# Editing a minibinder against a Methylobacterium DUF6883 protein

The target is a DUF6883 domain-containing protein from Methylobacterium.

Target sequence: MSRFGGRVPVPCIPDAKIGGYLLDDRHAEGGPKAAFFLSRGFTREDPRSFIAALLEHGCSDNLVASVENRFVIKYICEGPMQMPDGSRHPVRSVWKQIDDGALMALVTAYPITPPSAR

Starting binder: QNVSISYLREQIKNNRFVFRLFKKAGRKRKVRRFRRFVRRLQRLFRRKLKAAGQQLTEEDEEQEEEFEALQ

In silico complex, binder last:
Amino acid sequence: MSRFGGRVPVPCIPDAKIGGYLLDDRHAEGGPKAAFFLSRGFTREDPRSFIAALLEHGCSDNLVASVENRFVIKYICEGPMQMPDGSRHPVRSVWKQIDDGALMALVTAYPITPPSAR
Amino acid sequence: QNVSISYLREQIKNNRFVFRLFKKAGRKRKVRRFRRFVRRLQRLFRRKLKAAGQQLTEEDEEQEEEFEALQ
């Protein structure tokens, strides 16, 4: 079990985050992330597979850090995500605690580079 | 920040979908995890309904019963 504990609040994804940000390749901030996920076979027309992949990713097995200040707790998850095209790629997902710690809402997600060759 | 009843209903629907996906795929550890998540969400949902002076709709009750029948 990691040093940061083995538990996270229940992960939640606002529907607008999927279609209006993470799968919207025209979004100024989210566009490059969207291009990656779309290129791996996720679609705006059926976002439920992406929702499922993200909810699975936001888990204690993937938790690598929690960042807390007086008003906010964020959870950083890292681990492979299974893509519809059959590939797997490391992804980082960022979650924000909401509802007095009962839930965590997705802030963003993006591919991370594999570690450099050693 | 507090989430609305409608937001929470949406999240329960999403977590039930993921539970069923893993159950169909035979992913036993993920099934246990999402069963727990769905139940935690449903308890929170009932608390928020009570605080708002509301009750489960007939559709809400059917969805909870269908979920429990899978256990």
């Amino acid at each position: 079990m990691s040093r940061f504990g083995g538990r996270v609040p229940v992960p939640c994804i606002p529907d607008a985050k999927i279609g209006g940000y993470l799968l919207d390749d025209r979004h100024a901030e989210g566009g490059p992330k969207a291009a990656f996920f779309l290129s791996r076979g996720f679609t705006r027309e059926d976002p439920r597979s992406f929702i499922a992949a993200l909810l699975e990713h936001g888990c204690s097995d993937n938790l690598v850090a929690s960042v807390e200040n007086r008003f906010v707790i964020k959870y950083i998850c890292e681990g492979p995500m299974q893509m519809p095209d059959g590939s797997r790629h490391p992804v980082r997902s960022v979650w924000k605690q909401i509802d007095d710690g009962a839930l965590m809402a997705l802030v963003t997600a993006y591919p991370i580079t594999p570690p450099s060759a050693r | 920040q507090n989430v609305s009843i409608s937001y929470l209903r949406e999240q329960i629907k999403n977590n039930r979908f993921v539970f069923r996906l893993f159950k169909k795929a035979g992913r036993k550890r993920k099934v246990r995890r999402f069963r727990r998540f769905v139940r935690r969400l449903q308890r929170l949902f009932r608390r928020k309904l009570k605080a708002a002076g509301q009750q489960l709709t007939e559709e809400d009750e059917e969805q909870e019963e269908e979920f429990e029948a899978l256990q």

None of these binders was made or tested; all structures and binding effects are predictions.

## Helix 1 and the N-terminal loop

Problem: Does the binder edit V18→I cost any binding?

Solution: Yes, predicted binding drops, and the starting design remains the parent, the best design so far. In helix 1, V18 rests against target A52. Isoleucine adds just one carbon, yet the binder can no longer be placed confidently, which suggests a tight fit.

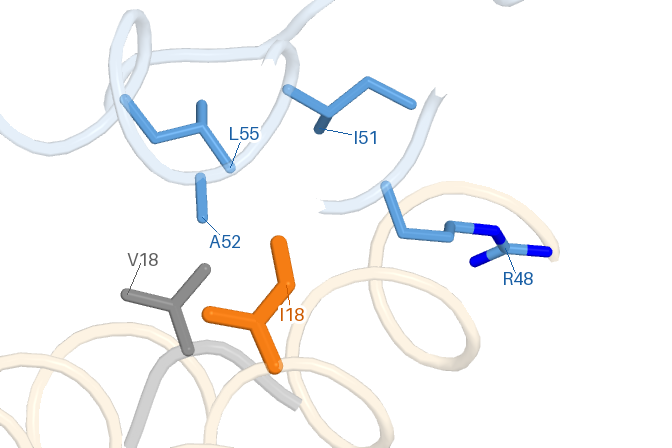
V18→I near target I51, A52 and L55, with the old side chain gray, the new one orange and target residues blue. Throughout, dashed lines are the polar contacts of just the one model drawn; the discussion ignores those that don't recur across predictions.

Problem: Does Y7→L/L41→I match, exceed or fall short of the parent?

Solution: It matches the parent's predicted binding and is not kept. In helix 1, leucine retains Y7's contact with target P14 but not C12. In helix 2, I41 meets target V10 as leucine did. Binder V3 loses its backbone hydrogen bond to target D99.

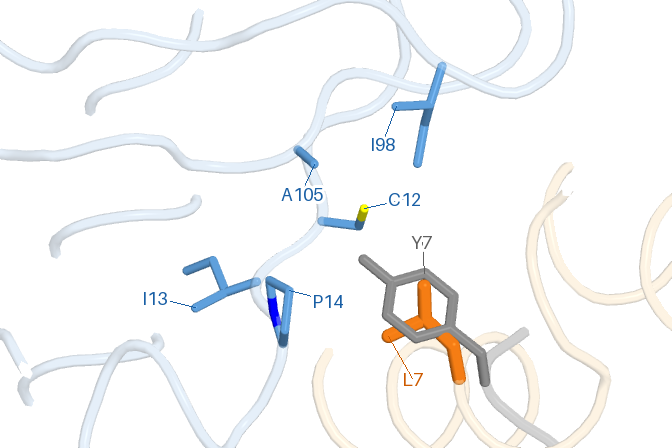
Y7→L beside target C12, I13 and P14.

Problem: Does binding survive V3→A/R16→F intact?

Solution: Yes, it is predicted to improve, and this becomes the parent. In the loop, alanine gives up valine's packing against target I98, D99 and L103 but keeps the backbone hydrogen bond to D99. Position 16 in helix 1 has no steady target contact either way, and binder R27 loses its salt bridge to target E56. These contacts do not explain the gain.

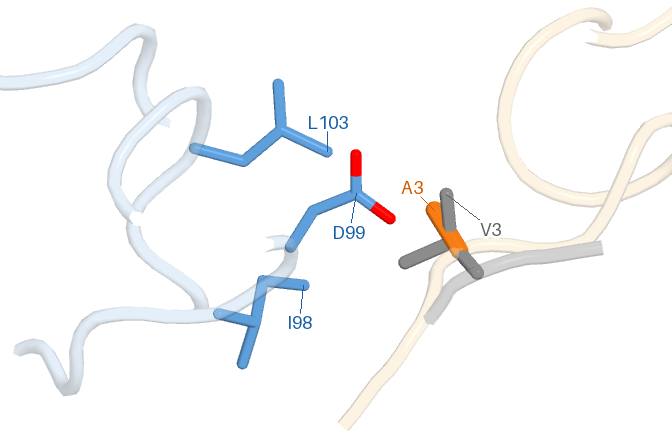
V3→A beside target I98, D99 and L103.

Problem: Before V18→Y/K30→T goes on an order sheet, does it hurt binding?

Solution: Yes, predicted binding suffers badly, and the parent stays. No reliable bound arrangement emerges. Tyrosine may be too bulky against target A52, consistent with the isoleucine result, while threonine in helix 2 cannot reproduce K30's salt bridge to target E56.

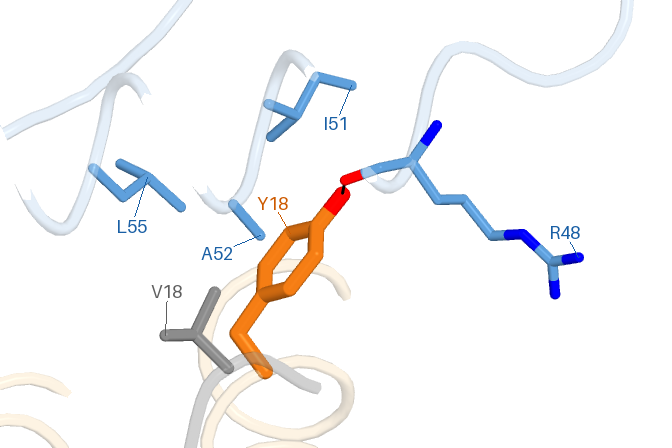
V18→Y near target I51, A52 and L55.

## Helix 2 and its neighbours

Problem: Is there a binding cost to N14→L/L41→F?

Solution: Yes, a large predicted one, so both edits are dropped. Binder N14 lies against target I51, and binder L41 against target V10; the variant yields no trustworthy complex. Losing a polar amide or crowding in a ring could be responsible, but this step cannot separate them.

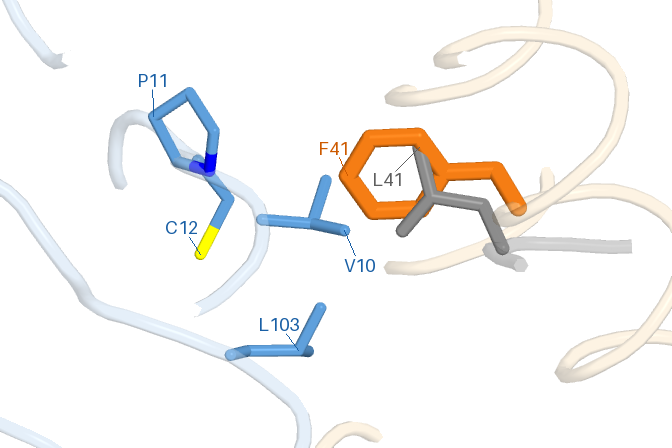
L41→F near target V10, P11, C12 and L103.

Problem: Does F37→R retain the parent's binding, exceed it or fall short?

Solution: It far exceeds it in the prediction and becomes the parent. Arginine preserves phenylalanine's packing against target V10 and P11 and adds hydrogen bonds to the target backbone at L55 and G58. Binder R40 also ceases to sit near the like-charged target R7. The site plausibly suits a side chain that combines packing with a polar tip.

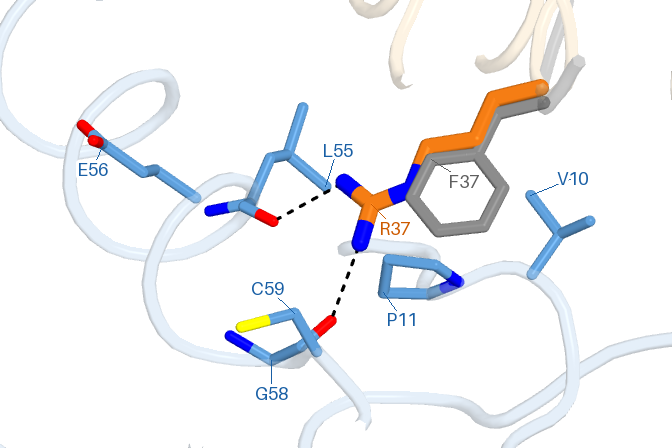
F37→R among target V10, P11, L55 and G58.

Problem: Does binding come through R33→Y/R37→Y intact?

Solution: Yes, modelled binding holds, and the parent stays. Binder Y37 still lies against target V10 and P11 but lacks arginine's backbone bonds. Binder Y33 trades a salt bridge with target D61 for hydrogen bonds to target S60 and D61. New salt bridges may compensate: binder R27 to target E56, and binder R29 and K30 to target D61.

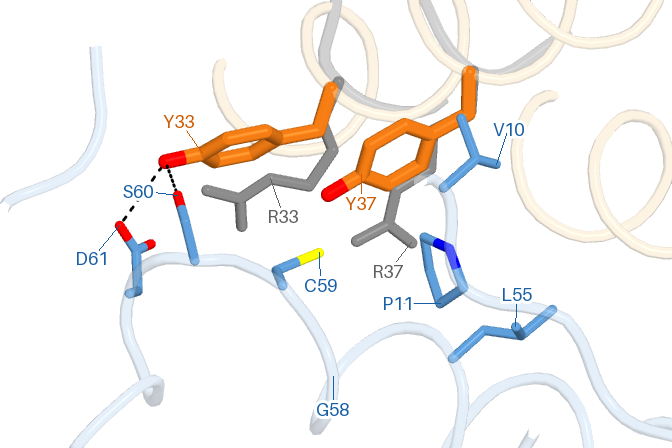
R33→Y/R37→Y with target V10, P11, C59, S60 and D61.

Problem: Before anyone orders K30→M/R37→Y, does it harm binding?

Solution: No, it is predicted to be essentially neutral and is not adopted. Methionine touches target E56 without lysine's salt bridge, while binder R27 gains one there and binder Y7 reaches target I98. Tyrosine at 37 again forgoes the bonds to the target backbone, so they appear dispensable in some settings.

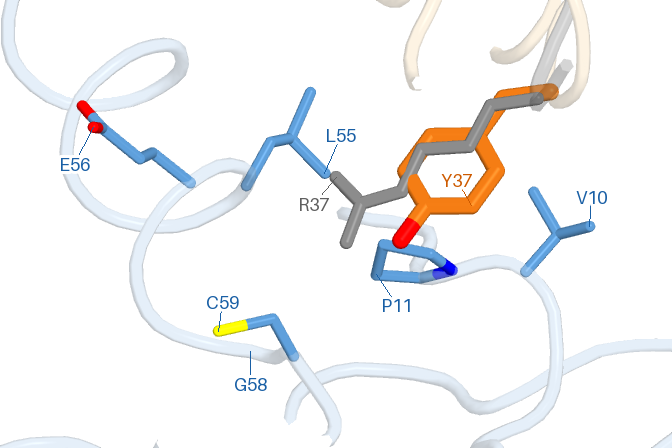
R37→Y near target V10, P11, L55 and G58.

## Contacts around target D99 and P14

Problem: Does N2→Y/L44→Y cost anything in binding?

Solution: No, computed binding holds, leaving the parent in place. In the loop, Y2 turns a glancing contact with target D99 and D100 into packing and a hydrogen bond to D100. In helix 2, Y44 exchanges target L103 for A102 and D99, hydrogen bonding to the latter. The gains may be offset as binder K48 loses its salt bridge to D99 and binder R36 and R40 approach target R7.

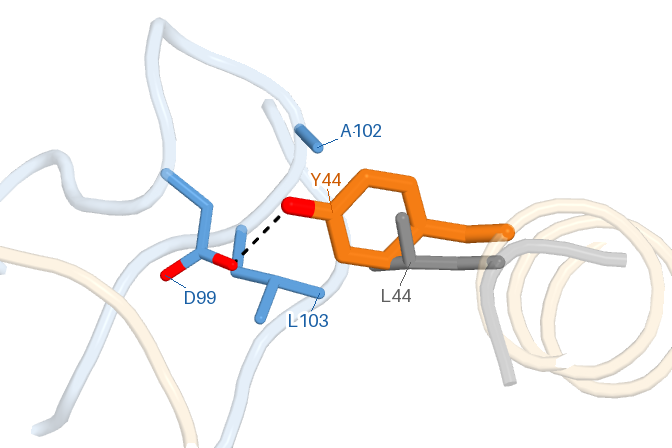
L44→Y beside target D99, A102 and L103.

Problem: Does Y7→F/E10→Q equal, surpass or trail the parent?

Solution: It surpasses it in predicted binding, and both edits carry forward. Without its hydroxyl, the ring at binder position 7 contacts target I13 as well as C12 and P14. Nearby in helix 1, glutamine replaces a glutamate that lay against the likewise negative target D15, and only grazes it. Better nonpolar packing, less repulsion or both could account for the gain.

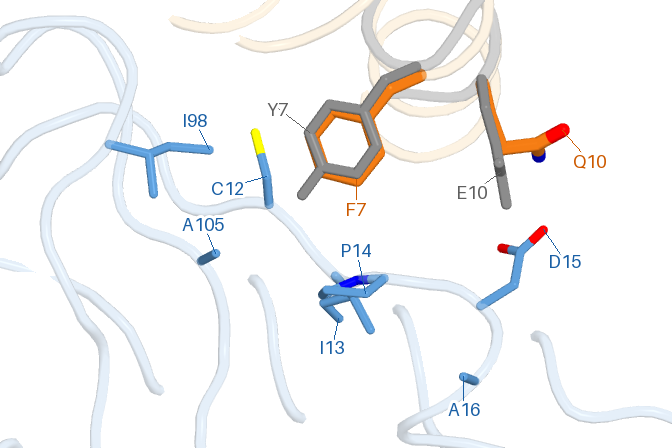
Y7→F/E10→Q with target C12, I13, P14 and D15.

## Across both helices

Problem: Does binding survive L21→I/R37→D?

Solution: Yes, it is predicted to stay level, so the parent is unchanged. Binder position 21 only brushes target A52 either way. Aspartate at 37 keeps just the contact with target V10, but binder R33 leaves target C59 and D61 to hydrogen bond with the backbone of target L55, E56 and G58. This neighbouring arginine seems to take over R37's role.

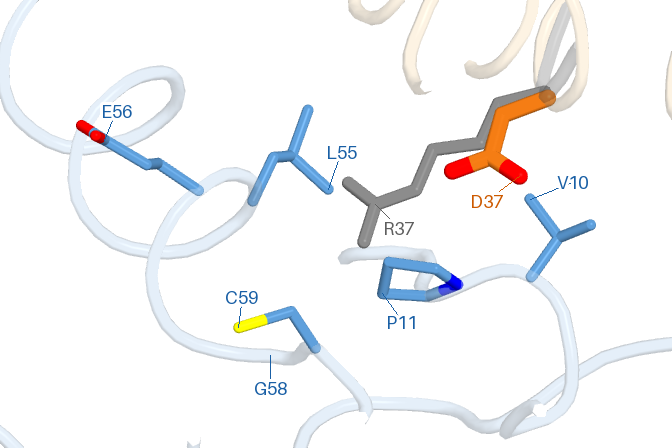
R37→D near target V10, L55, E56 and G58.

Problem: Before F7→Y/R37→F is ordered, does it hurt binding?

Solution: Yes, predicted binding falls sharply, and the edits are discarded. Both restore starting residues. Binder Y7 loses contact with target I13, and binder F37 covers target V10 and P11 but cannot hydrogen bond to the backbone at L55 and G58. The loss agrees with the earlier gains in the opposite direction.

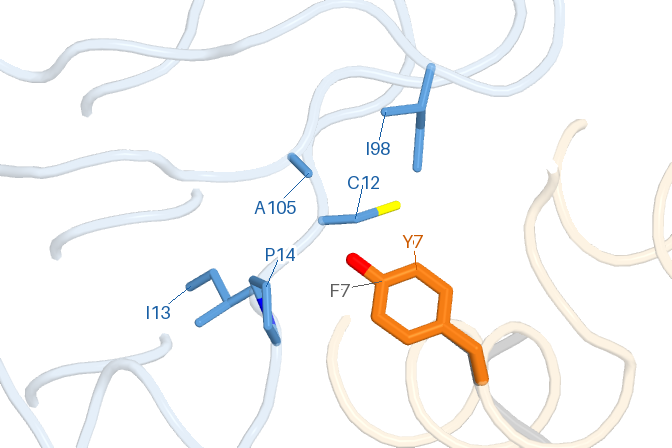
F7→Y beside target C12, I13 and P14.

Problem: Does F7→K/F34→R carry a cost in binding?

Solution: Yes, a heavy predicted cost, and the parent stands. Binder F7 covers target C12, I13 and P14, while binder F34 in helix 2 sits against target L55. With both replaced, no dependable binding position is found. Putting charges against these largely nonpolar patches is a likely cause, though each edit's share is unknown.

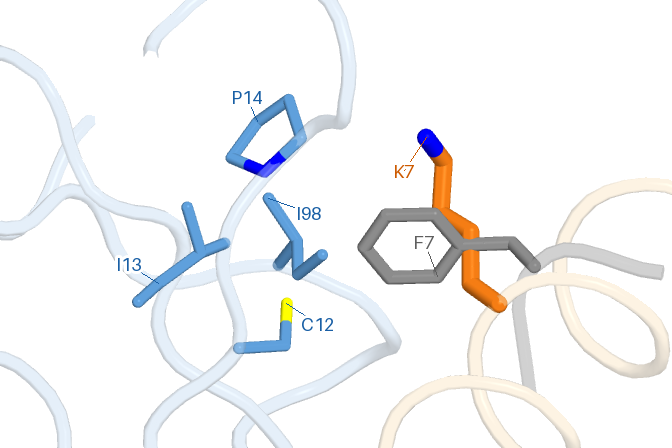
F7→K near target C12, I13, P14 and I98.

Problem: Does A3→V/R37→N retain, exceed or fall below the parent's binding?

Solution: It retains it in the prediction and is not kept. Valine recovers the loop's packing against target I98, D99 and L103, while the short asparagine reaches only target V10. Binder R33 swaps its salt bridge with target D61 for packing and a backbone hydrogen bond at target E56, perhaps compensating again.

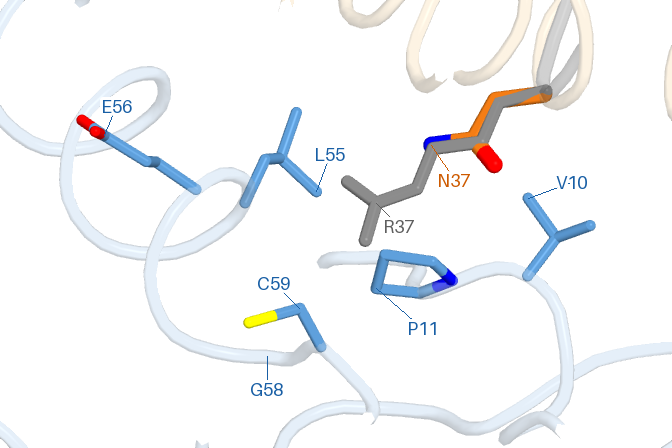
R37→N near target V10, L55, E56 and G58.

Problem: Is binding still intact after A3→K/F22→K?

Solution: Yes, modelled binding is about the same, and the parent remains. In helix 1, K22 keeps phenylalanine's contact with target E56 and adds a salt bridge. However, binder K3 finds no steady partner, binder Q1 lets go of target I98 and D99, and binder K30 stops packing against E56. Gains and losses may cancel.

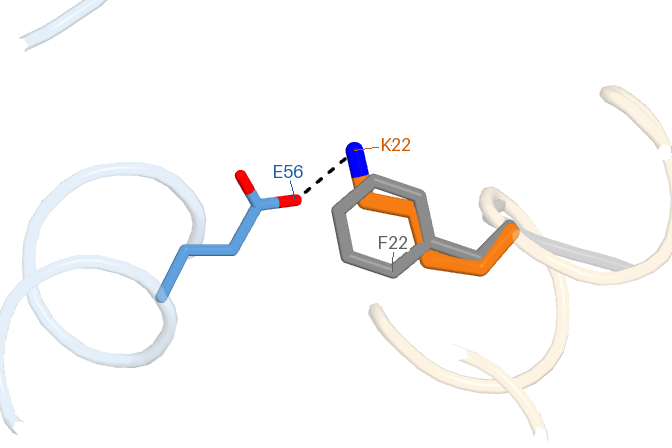
F22→K beside target E56.

Problem: Before N14→D/R37→F goes on an order, does it damage binding?

Solution: Yes, predicted binding weakens, so neither edit is kept. Binder D14 still touches target I51 but places a negative charge near target D15. Binder F37 again packs without arginine's hydrogen bonds to the target backbone. Either change could contribute.

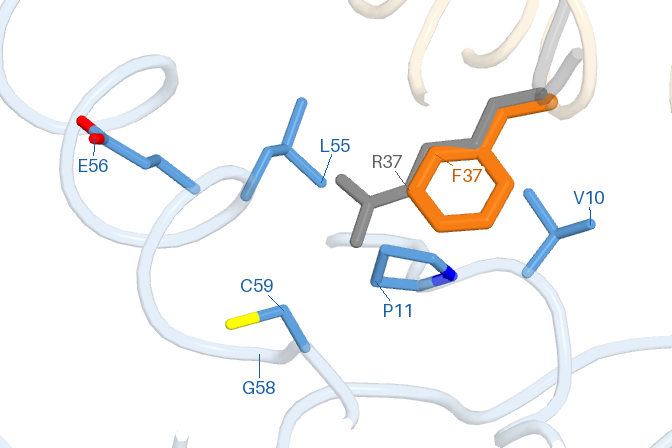
R37→F among target V10, P11, L55 and G58.

## Helix 2 contacts and polar side chains

Problem: Does N2→S/L44→V give up any binding?

Solution: No, predicted binding holds, and the parent stays. Serine, like asparagine, hardly meets target D99. The shorter valine loses leucine's packing against target L103 and only skims D99 and A102, while binder F22 comes away from target E56. Neither lost contact appears essential.

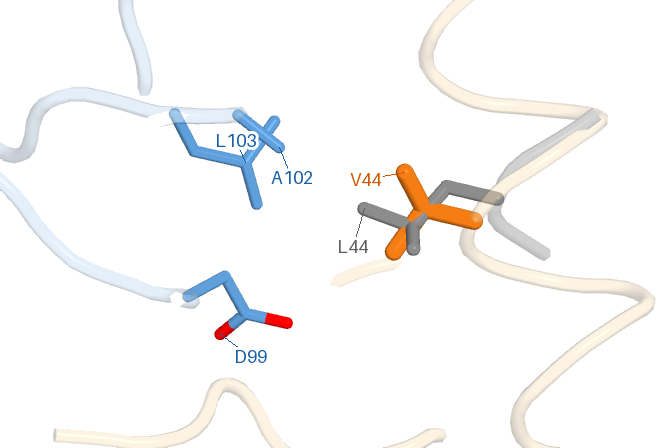
L44→V near target D99, A102 and L103.

Problem: Does R33→W match, beat or fall short of the parent?

Solution: It matches it in computed binding and is not adopted. Tryptophan keeps the contact with target C59 but cannot form arginine's salt bridge to target D61, and binder Q1 loses its packing with target I98. The bridge therefore seems optional, at least with binder R37 present.

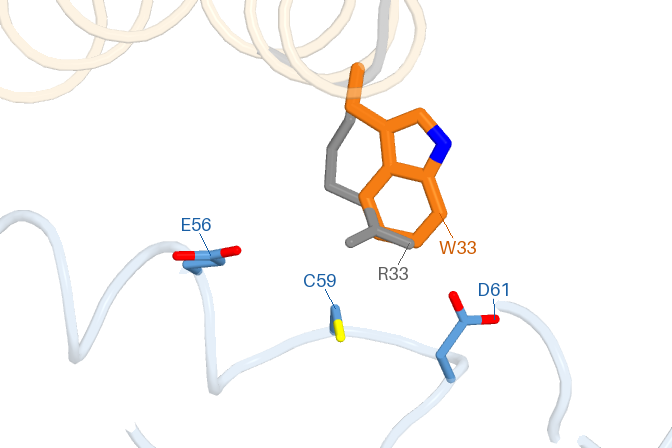
R33→W beside target E56, C59 and D61.

Problem: Does binding survive Q11→H/R37→K intact?

Solution: No, it is predicted to weaken greatly, and the edits are dropped. In helix 1, histidine keeps glutamine's contact with target C12 and its hydrogen bond to the backbone of target I13, adding packing there. Lysine lies against target V10 and P11 without arginine's backbone bonds, and binder R33 loses its packing with target C59. Positive charge alone may not suffice at 37, although histidine could also be at fault.

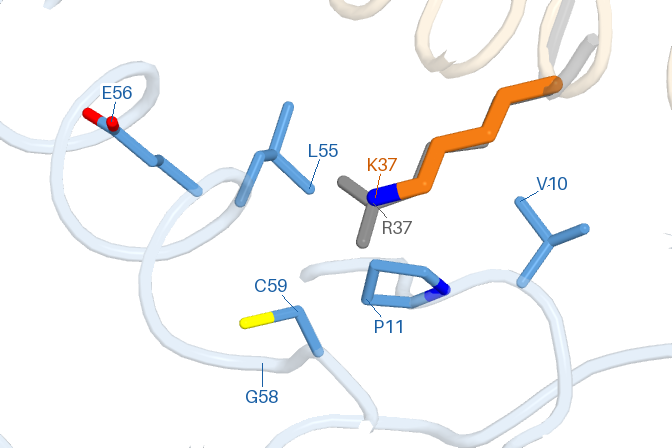
R37→K among target V10, P11, L55 and G58.

## The whole interface

The best design carries V3→A/Y7→F/E10→Q/R16→F/F37→R. It has a confidently modelled interface and is predicted to bind far better than the start.

Final binder: QNASISFLRQQIKNNFFVFRLFKKAGRKRKVRRFRRRVRRLQRLFRRKLKAAGQQLTEEDEEQEEEFEALQ

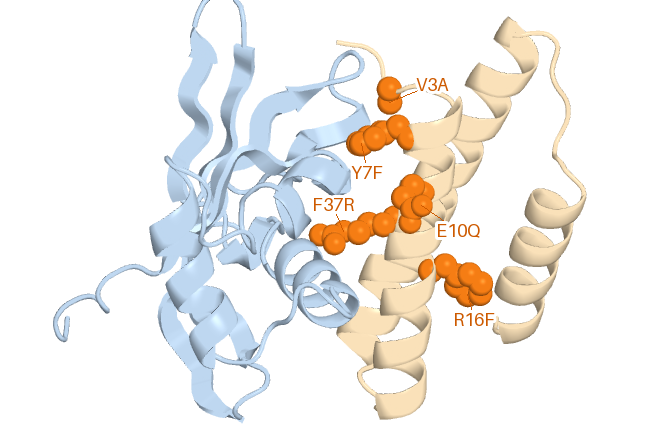
The final complex, with the target pale blue, the binder pale orange and side chains that differ from the start as orange spheres.

The predictions favor arginine at binder position 37, packing against target V10 and P11 while bonding to the target backbone at L55 and G58. It is the only gain traced to a single edit. Tyrosine, aspartate and asparagine hold level there alongside other edits and new contacts, whereas every variant putting phenylalanine or lysine in its place does worse.

In helix 1, they favor phenylalanine at 7 against target C12, I13 and P14, together with neutral glutamine at 10, and a small valine at 18 facing target A52. Binder A3 and F16 help as a pair for unclear reasons. The best design also retains polar Q11 and N14 and nonpolar F34 and L41, although these were only changed in pairs. Binder positions 2, 21, 22, 33 and 44 tolerate the edits tried.

The predictions argue against extra bulk at binder position 18, negative charge near target D15, and charged replacements for the rings at binder positions 7 and 34 together.